Student: A tryptophan sits in a helix at the site on this target, a NIPSNAP family protein from Pseudonocardia sulfidoxydans. The binder is a nanobody.

Target sequence: MIYEIREYTTVPGRMPALVKRFNEVTRAQFAKHDMECVFLSLTTVGDNTNNELVYVMKFDSLADMDAKWSAFLSDPDWIEARAASEADGPIVAKLHRRVLNPEPFAG

Starting nanobody: QVKLQESGGGLVQPGESLTLSCAVSVRGSEIYIMGWYRQAPGKQREMVASISLLGVTKYLDSVKGRFTVSRDNTKNTVKLQMNSLKPEDTAIYYCNAILERGDDGEQYWGQGTQVTVSS

Folding the sequences together gives this model.
Amino acid sequence: MIYEIREYTTVPGRMPALVKRFNEVTRAQFAKHDMECVFLSLTTVGDNTNNELVYVMKFDSLADMDAKWSAFLSDPDWIEARAASEADGPIVAKLHRRVLNPEPFAG
Amino acid sequence: QVKLQESGGGLVQPGESLTLSCAVSVRGSEIYIMGWYRQAPGKQREMVASISLLGVTKYLDSVKGRFTVSRDNTKNTVKLQMNSLKPEDTAIYYCNAILERGDDGEQYWGQGTQVTVSS
């Protein structure tokens, strides 16, 4: 079992569009592909305040993560919705991600 | 900048084989999915084969058992081995890559390479 933490830095002024896409499309697409998002929040204090969204995904393994992201990213429904959400320009400027190992702290 | 360059297309007889190759030039990004689409005249572009970073493959049903997709992550190349070619496989074949850029990857396309299987 592994976690993936994903930190999006938005193009300035585009956070409302990112929040809208998560609420209207992305979370439903996670559910469609059996992808568990265990944490989703905006950064309110610290570096990159107002321009950062942080979320954590849970997977059974690296192979599980690879298969599920591949299905998500190649899904025509996602491709169309993502393109529509960026009709007024790009939303995310940078992704920073890490895959995390919780096993040393297990029981 | 992202550039995709296909090679290996051509004219063949039914039952013959071709190998398509595509090199992806990119800086500082992982390529999540590499693959091949095709488009015959008057038809919509369709996925032929795709391969994930860890080697999970998908194929169009009509090419299963005849086509094999592979990738080399050190050279950022994807290949499509096309065996037992049929006239129905005649199309322009496009290289496709989905890169880790932004929140959900960004899709890029090559210029296409013609594959013609004589009837």
């Amino acid at each position: 079992m592994i976690y993936e933490i994903r930190e999006y830095t938005t193009v300035p002024g585009r956070m409302p569009a990112l929040v809208k896409r998560f609420n209207e499309v992305t979370r439903a697409q996670f559910a469609k592909h059996d992808m568990e998002c265990v944490f989703l929040s905006l950064t309110t204090v610290g570096d990159n305040t107002n321009n950062e969204l942080v979320y954590v995904m849970k997977f059974d393994s690296l192979a599980d993560m690879d298969a599920k992201w591949s299905a998500f990213l190649s899904d025509p429904d996602w491709i169309e919705a993502r393109a529509a959400s960026e009709a007024d320009g790009p939303i995310v400027a940078k992704l920073h991600r890490r895959v995390l190992n919780p096993e040393p702290f297990a029981g | 900048q992202v550039k995709l360059q296909e090679s290996g297309g051509g004219l063949v007889q039914p039952g013959e084989s071709l190998t398509l190759s595509c090199a992806v030039s990119v800086r500082g990004s992982e390529i999540y999915i590499m693959g091949w689409y095709r488009q015959a005249p008057g038809k919509q572009r369709e996925m032929v084969a795709s391969i994930s970073l860890l080697g999970v493959t998908k194929y169009l049903d009509s090419v299963k058992g005849r086509f094999t997709v592979s990738r080399d992550n050190t050279k950022n190349t994807v290949k499509l081995q096309m065996n037992s070619l049929k006239p129905e496989d005649t199309a322009i074949y496009y290289c496709n890559a989905i890169l880790e850029r932004g929140d959900d990857g960004e899709q890029y396309w090559g210029q296409g390479t013609q594959v013609t299987v004589s009837s």

Tutor: That is the target's Trp69, numbering sequentially along each chain, with no antibody scheme. The structures here are computed, so every effect on binding is a prediction. The starting nanobody, our first parent, has no reliable pose.

Student: If p.Leu54Gly + p.Gly105Val were made, would binding suffer?

Tutor: Yes, it is predicted to suffer. These swaps remove a side chain in CDR2 and add one in CDR3, but neither design docks convincingly, so contacts cannot explain it.

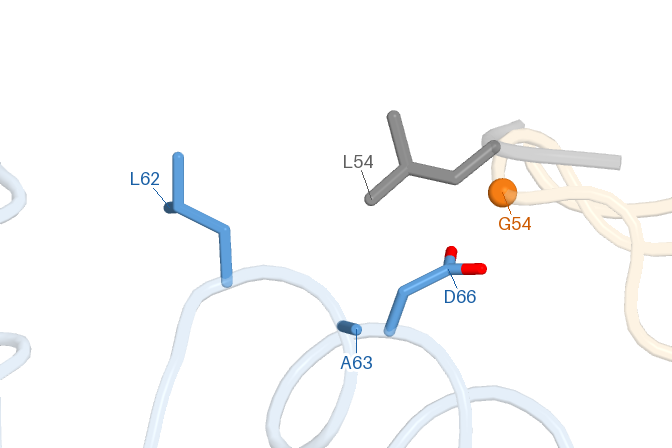
The p.Leu54Gly swap near target Leu62, Ala63 and Asp66, with old side chains gray, new ones orange and target residues blue. The close-ups each come from a single predicted structure, whose polar contacts are dashed; the text follows the consensus of the predictions, so the two can differ.

Student: True or false: p.Gly55Ser + p.Asp104Asn would outperform the parent.

Tutor: False, the prediction is about a tie, so the parent stays. Ser55 in CDR2 finds no lasting partner, and Asn104 in CDR3 only grazes the target's Tyr8 and Arg82.

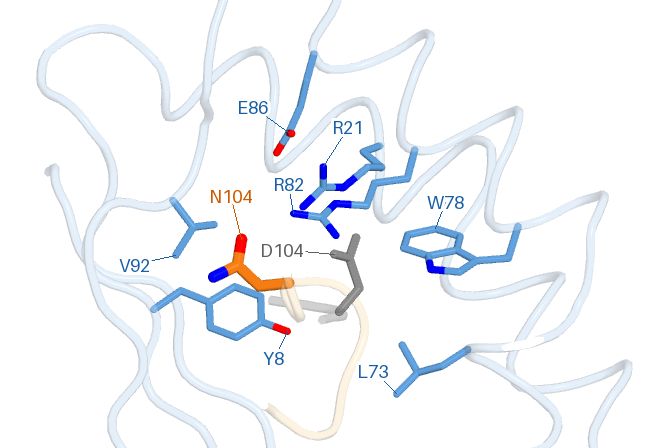
The p.Asp104Asn swap with target Tyr8, Trp78 and Arg82.

Student: Would p.Tyr32Glu + p.Arg101Trp lose grip on the target?

Tutor: Yes, its modelled grip loosens. CDR1 trades a ring for an acid and CDR3 a positive charge for a ring, but without a trustworthy pose the cause is unclear.

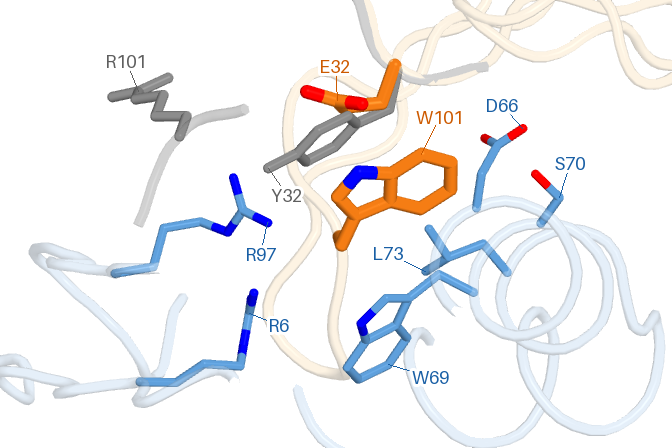
The p.Tyr32Glu + p.Arg101Trp swaps near target Asp66, Trp69 and Arg97, with the old binder laid onto the new pose.

Student: Does p.Leu54Ile + p.Asp104Tyr strengthen the hold?

Tutor: No, predicted binding gets weaker. Branching moves closer to the backbone at 54 and a ring replaces an acid at 104, yet there is still no settled pose to interpret.

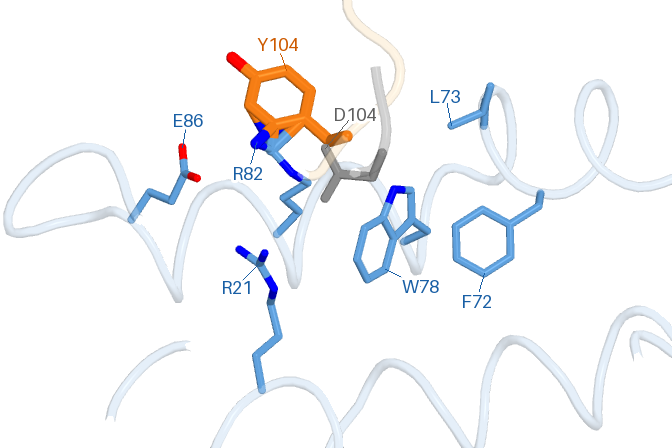
The p.Asp104Tyr swap near target Phe72, Trp78 and Arg82.

Student: Does p.Ser52Thr + p.Val56Thr make the binder stick better?

Tutor: Yes, it improves predicted binding and becomes the parent. A pose emerges in which both CDR2 threonines hydrogen-bond to the target's helical Asp66, with Thr52 also resting against it. Hydroxyls suit a carboxylate, and valine had none, though the credit belongs to the pair.

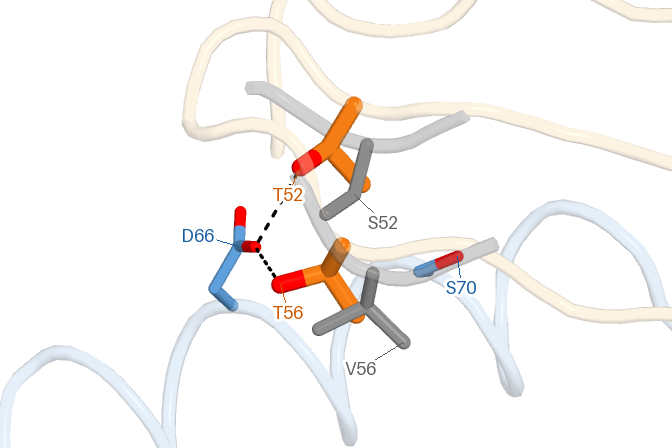
The p.Ser52Thr + p.Val56Thr swaps with target Asp66 and Ser70.

Student: With p.Asp103Ile + p.Gly105Gln, would binding suffer?

Tutor: Yes, the model says so, and the pose becomes uncertain. The parent's Asp103 hydrogen-bonds to target Tyr8 and Tyr55, which isoleucine's side chain cannot do. Gly105 only brushes target Leu73 and Arg82, and glutamine may fit poorly there.

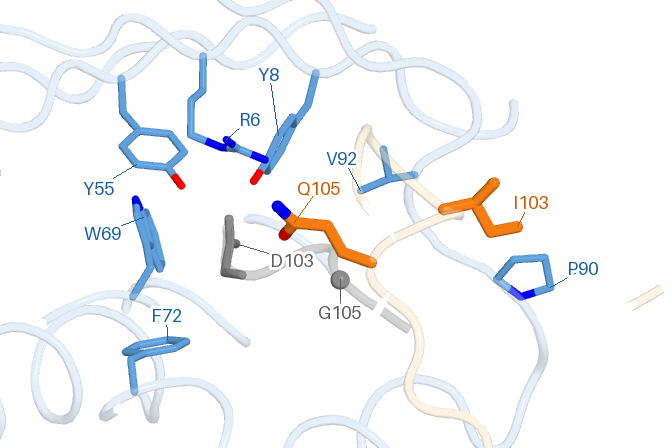
The p.Asp103Ile + p.Gly105Gln swaps near target Tyr8, Tyr55 and Trp69, with the variant laid onto the earlier pose.

Student: True or false: p.Glu100Gln + p.Gly102Gln would beat the parent.

Tutor: False, they are expected to roughly tie, and the parent stays. The pose shifts. CDR3 position 100 gives up a salt bridge with target Arg97 to lie against Leu73, while Gln102 reaches the target's Val92 backbone and Ala93. Binder Asp103 gains a salt bridge with Arg82, but Ile33 and Tyr37 lose packing. The changes seem to cancel.

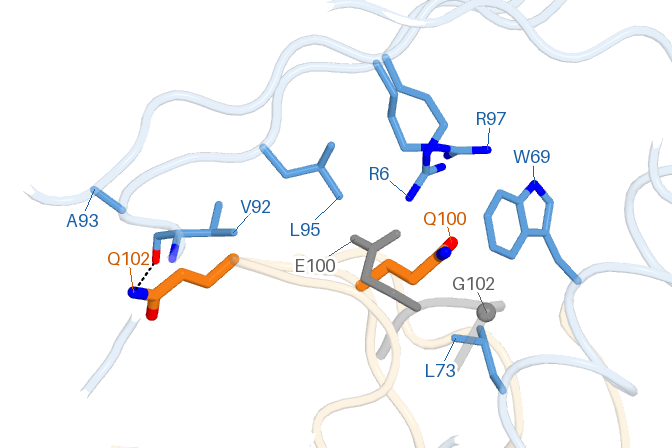
The p.Glu100Gln + p.Gly102Gln swaps near target Leu73, Val92 and Arg97, with the old binder laid onto the new pose.

Student: Would p.Ser29Phe + p.Ile33Leu lose grip?

Tutor: Yes, its predicted grip loosens greatly, and no dependable pose remains. In the parent's CDR1, Ser29 has no steady partner, while Ile33 sits against target Ser70 and Leu73. Leucine's different shape may spoil that fit, or phenylalanine may disturb the loop.

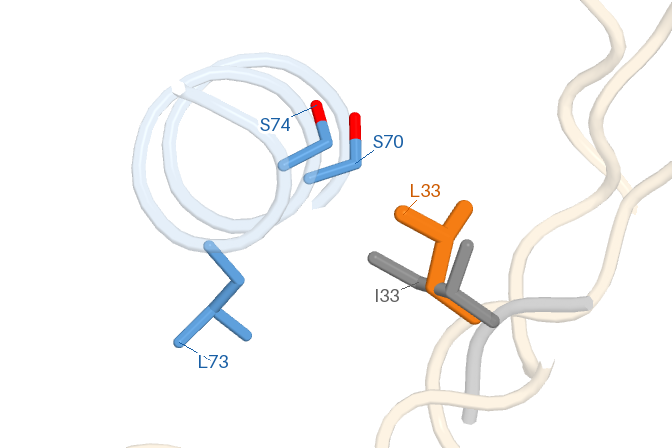
The p.Ile33Leu swap with target Ser70, Leu73 and Ser74.

Student: Does p.Lys58His + p.Ile98Val strengthen the hold?

Tutor: Yes, predicted binding strengthens greatly, making this the parent. Lys58 in CDR2 hardly reached target Ala71. His58 nestles against Ser70 and Ala71 and hydrogen-bonds to Ser70 and the Ala67 backbone. A compact polar ring plausibly suits these small helix residues. Val98 in CDR3 keeps isoleucine's contact with Leu73, and binder Ser50 gains a hydrogen bond to target Ser74. Neither swap is tested alone.

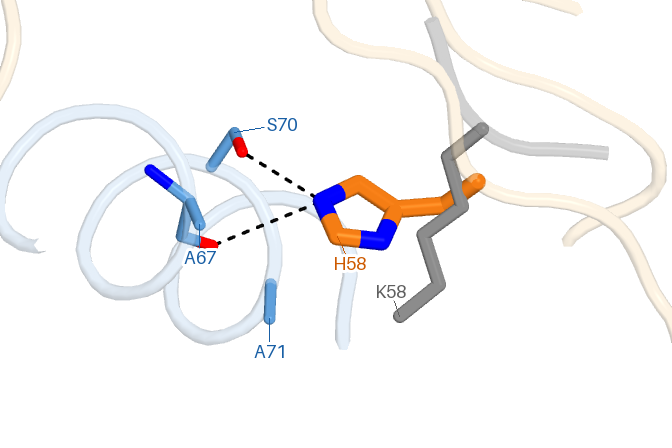
The p.Lys58His swap with target Ala67, Ser70 and Ala71.

Student: Does p.Leu54Gly + p.Gly102Ser make it stick better?

Tutor: No, computed binding is worse. Glycine loses Leu54's packing against target Asp66. Gly102 skimmed target Arg6, Trp69 and Leu73, whereas Ser102 holds nothing steadily here. Binder Tyr37 and Ser50 also lose contacts with Ser74, suggesting a wider loosening.

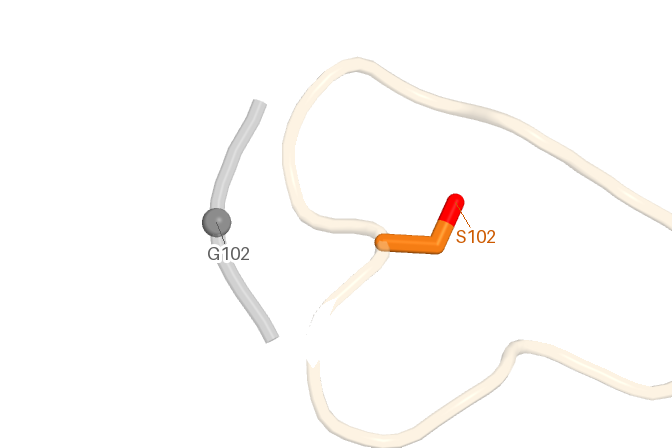
The p.Gly102Ser swap, with the old binder laid onto the new pose and no target residue close enough to draw.

Student: If p.Leu54Gly + p.Asp104Ser were made, would binding suffer?

Tutor: Yes, badly, by prediction, and the pose is no longer reliable. Besides Leu54 on Asp66, the parent has Asp104 lying against target Tyr8 and Val92, its backbone hydrogen-bonded to Arg82. Shortening both side chains may remove support from two loops at once.

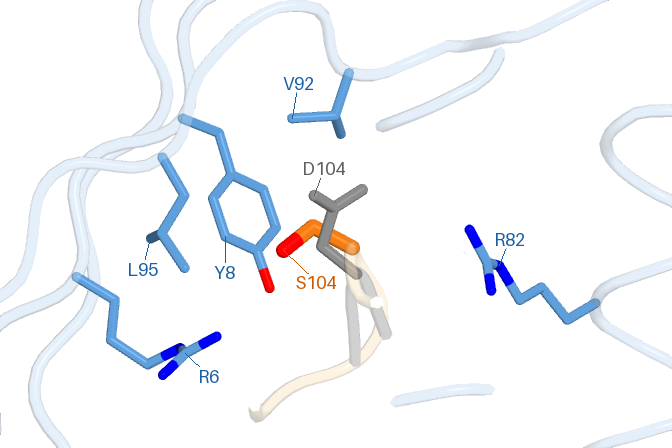
The p.Asp104Ser swap with target Tyr8, Arg82 and Val92.

Student: True or false: p.His58Tyr + p.Gln107Asp would outperform the parent.

Tutor: False, it is predicted to fall far short, with no credible pose. Tyrosine may be too long for His58's place at target Ala67, Ser70 and Ala71. Gln107 in CDR3 hydrogen-bonds to the target's Leu73 backbone and leans on Ile79, and aspartate is shorter and lacks that amide donor.

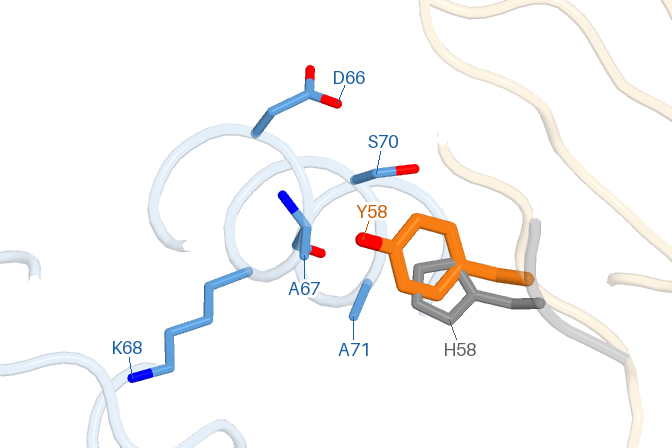
The p.His58Tyr swap with target Ala67, Ser70 and Ala71.

Student: Would p.Tyr32Val + p.Gly105Met lose grip?

Tutor: Yes, its expected grip loosens sharply, and the pose becomes doubtful. Tyr32 hydrogen-bonds to the side chain and backbone of target Asp66 and rests on Leu73. Valine has neither the hydroxyl nor the reach. Methionine's part, replacing the lightly touching Gly105, cannot be separated out.

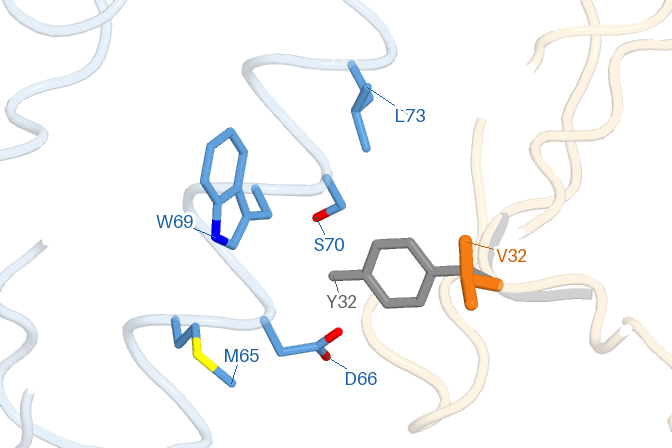
The p.Tyr32Val + p.Gly105Met swaps near target Asp66, Trp69 and Leu73, with the variant laid onto the earlier pose.

Student: Does p.Val98Phe + p.Glu106Asp strengthen the hold?

Tutor: No, modelled binding gets much weaker. Phe98 adds target Ile79 to valine's Leu73 contact, and Asp106 in CDR3 forms a salt bridge with Arg82, which Glu106 only grazed. But binder Ser50 and Gln107 lose their hydrogen bonds to Ser74 and the Leu73 backbone. The larger ring may push its neighbors off the helix.

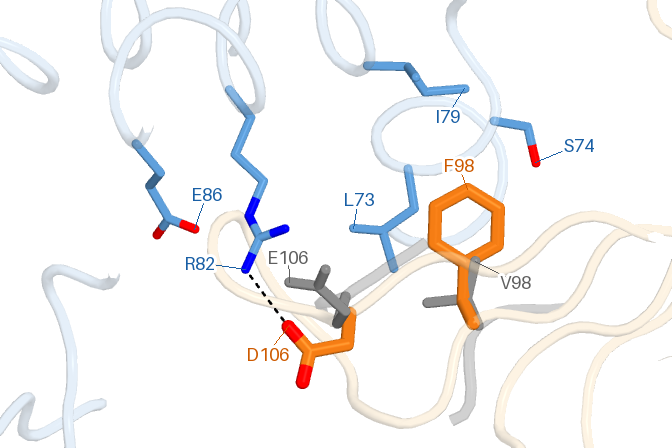
The p.Val98Phe + p.Glu106Asp swaps with target Leu73, Ile79 and Arg82.

Student: Does p.Gly102Ser + p.Gly105Tyr make it stick better?

Tutor: Yes, predicted binding improves, and this becomes the parent. Both glycines made only glancing contact. Ser102 now hydrogen-bonds, backbone to backbone, with Leu95 in a target strand. Tyr105 lays its ring on Leu73 while its backbone bonds to Arg82. This apparently outweighs lost contacts at binder Ser50, Val98 and Arg101. Ser102 found no partner alongside Gly54, so its role seems to depend on context.

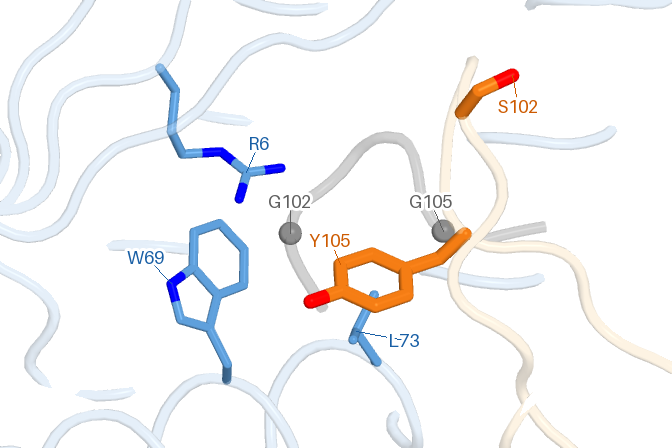
The p.Gly102Ser + p.Gly105Tyr swaps with target Arg6, Trp69 and Leu73.

Student: With p.Leu54Gly + p.Val98Phe, would binding suffer?

Tutor: Yes, it is predicted to suffer greatly. Phe98 reaches target Leu73, which Val98 no longer does, but Gly54 abandons Asp66. The binder also loses packing by Tyr37 on Ser74 and Asp103 on Ala93, plus Glu106's salt bridge to Arg82. The ring's new contact seems poor compensation.

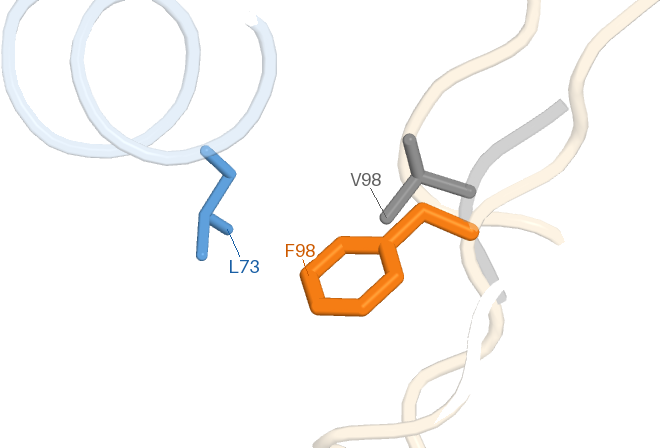
The p.Val98Phe swap with target Leu73.

Student: Which design comes out best?

Tutor: The one carrying p.Ser52Thr + p.Val56Thr + p.Lys58His + p.Ile98Val + p.Gly102Ser + p.Gly105Tyr. It has a confident modelled interface and far better predicted binding than the start.

Its sequence: QVKLQESGGGLVQPGESLTLSCAVSVRGSEIYIMGWYRQAPGKQREMVASITLLGTTHYLDSVKGRFTVSRDNTKNTVKLQMNSLKPEDTAIYYCNAVLERSDDYEQYWGQGTQVTVSS

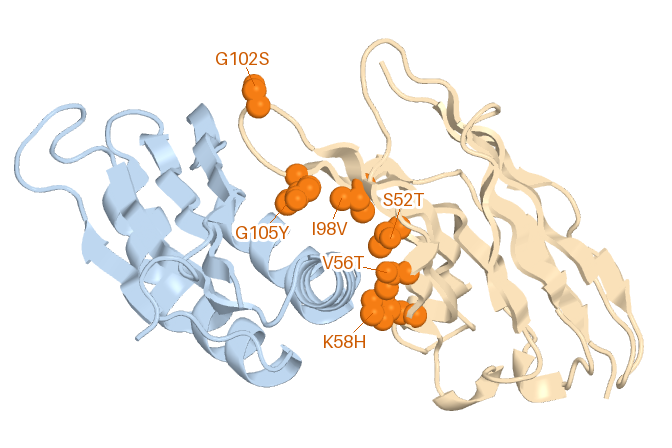
The whole final complex, with the target pale blue, the binder pale orange and side chains that differ from the start as orange spheres.

Student: What does this target want from a binder?

Tutor: The predictions favor hydroxyls around target Asp66, from binder Tyr32, Thr52 and Thr56, with Leu54 packed alongside. They favor a compact polar ring, His58, over Ala67, Ser70 and Ala71. Target Leu73 takes nonpolar cover from Tyr32, Ile33 and Tyr105, while framework Tyr37, Met47 and Trp109 cover Ser74, Pro76 and Ile79. In CDR3, Ser102 meets the Leu95 backbone, Asp103 rests on Ala93, Glu106 pairs its charge with Arg82, and Gln107 offers an amide to the Leu73 backbone.

They disfavor glycine at binder position 54 and phenylalanine at 98, which lose in every pairing tried. Replacing Tyr32, Ile33, His58 or Gln107 also looks risky. Since all swaps come in pairs, these preferences are inferences, but the predictions favor preserving the hydrogen bonds along the target's helix over adding bulk for an extra contact.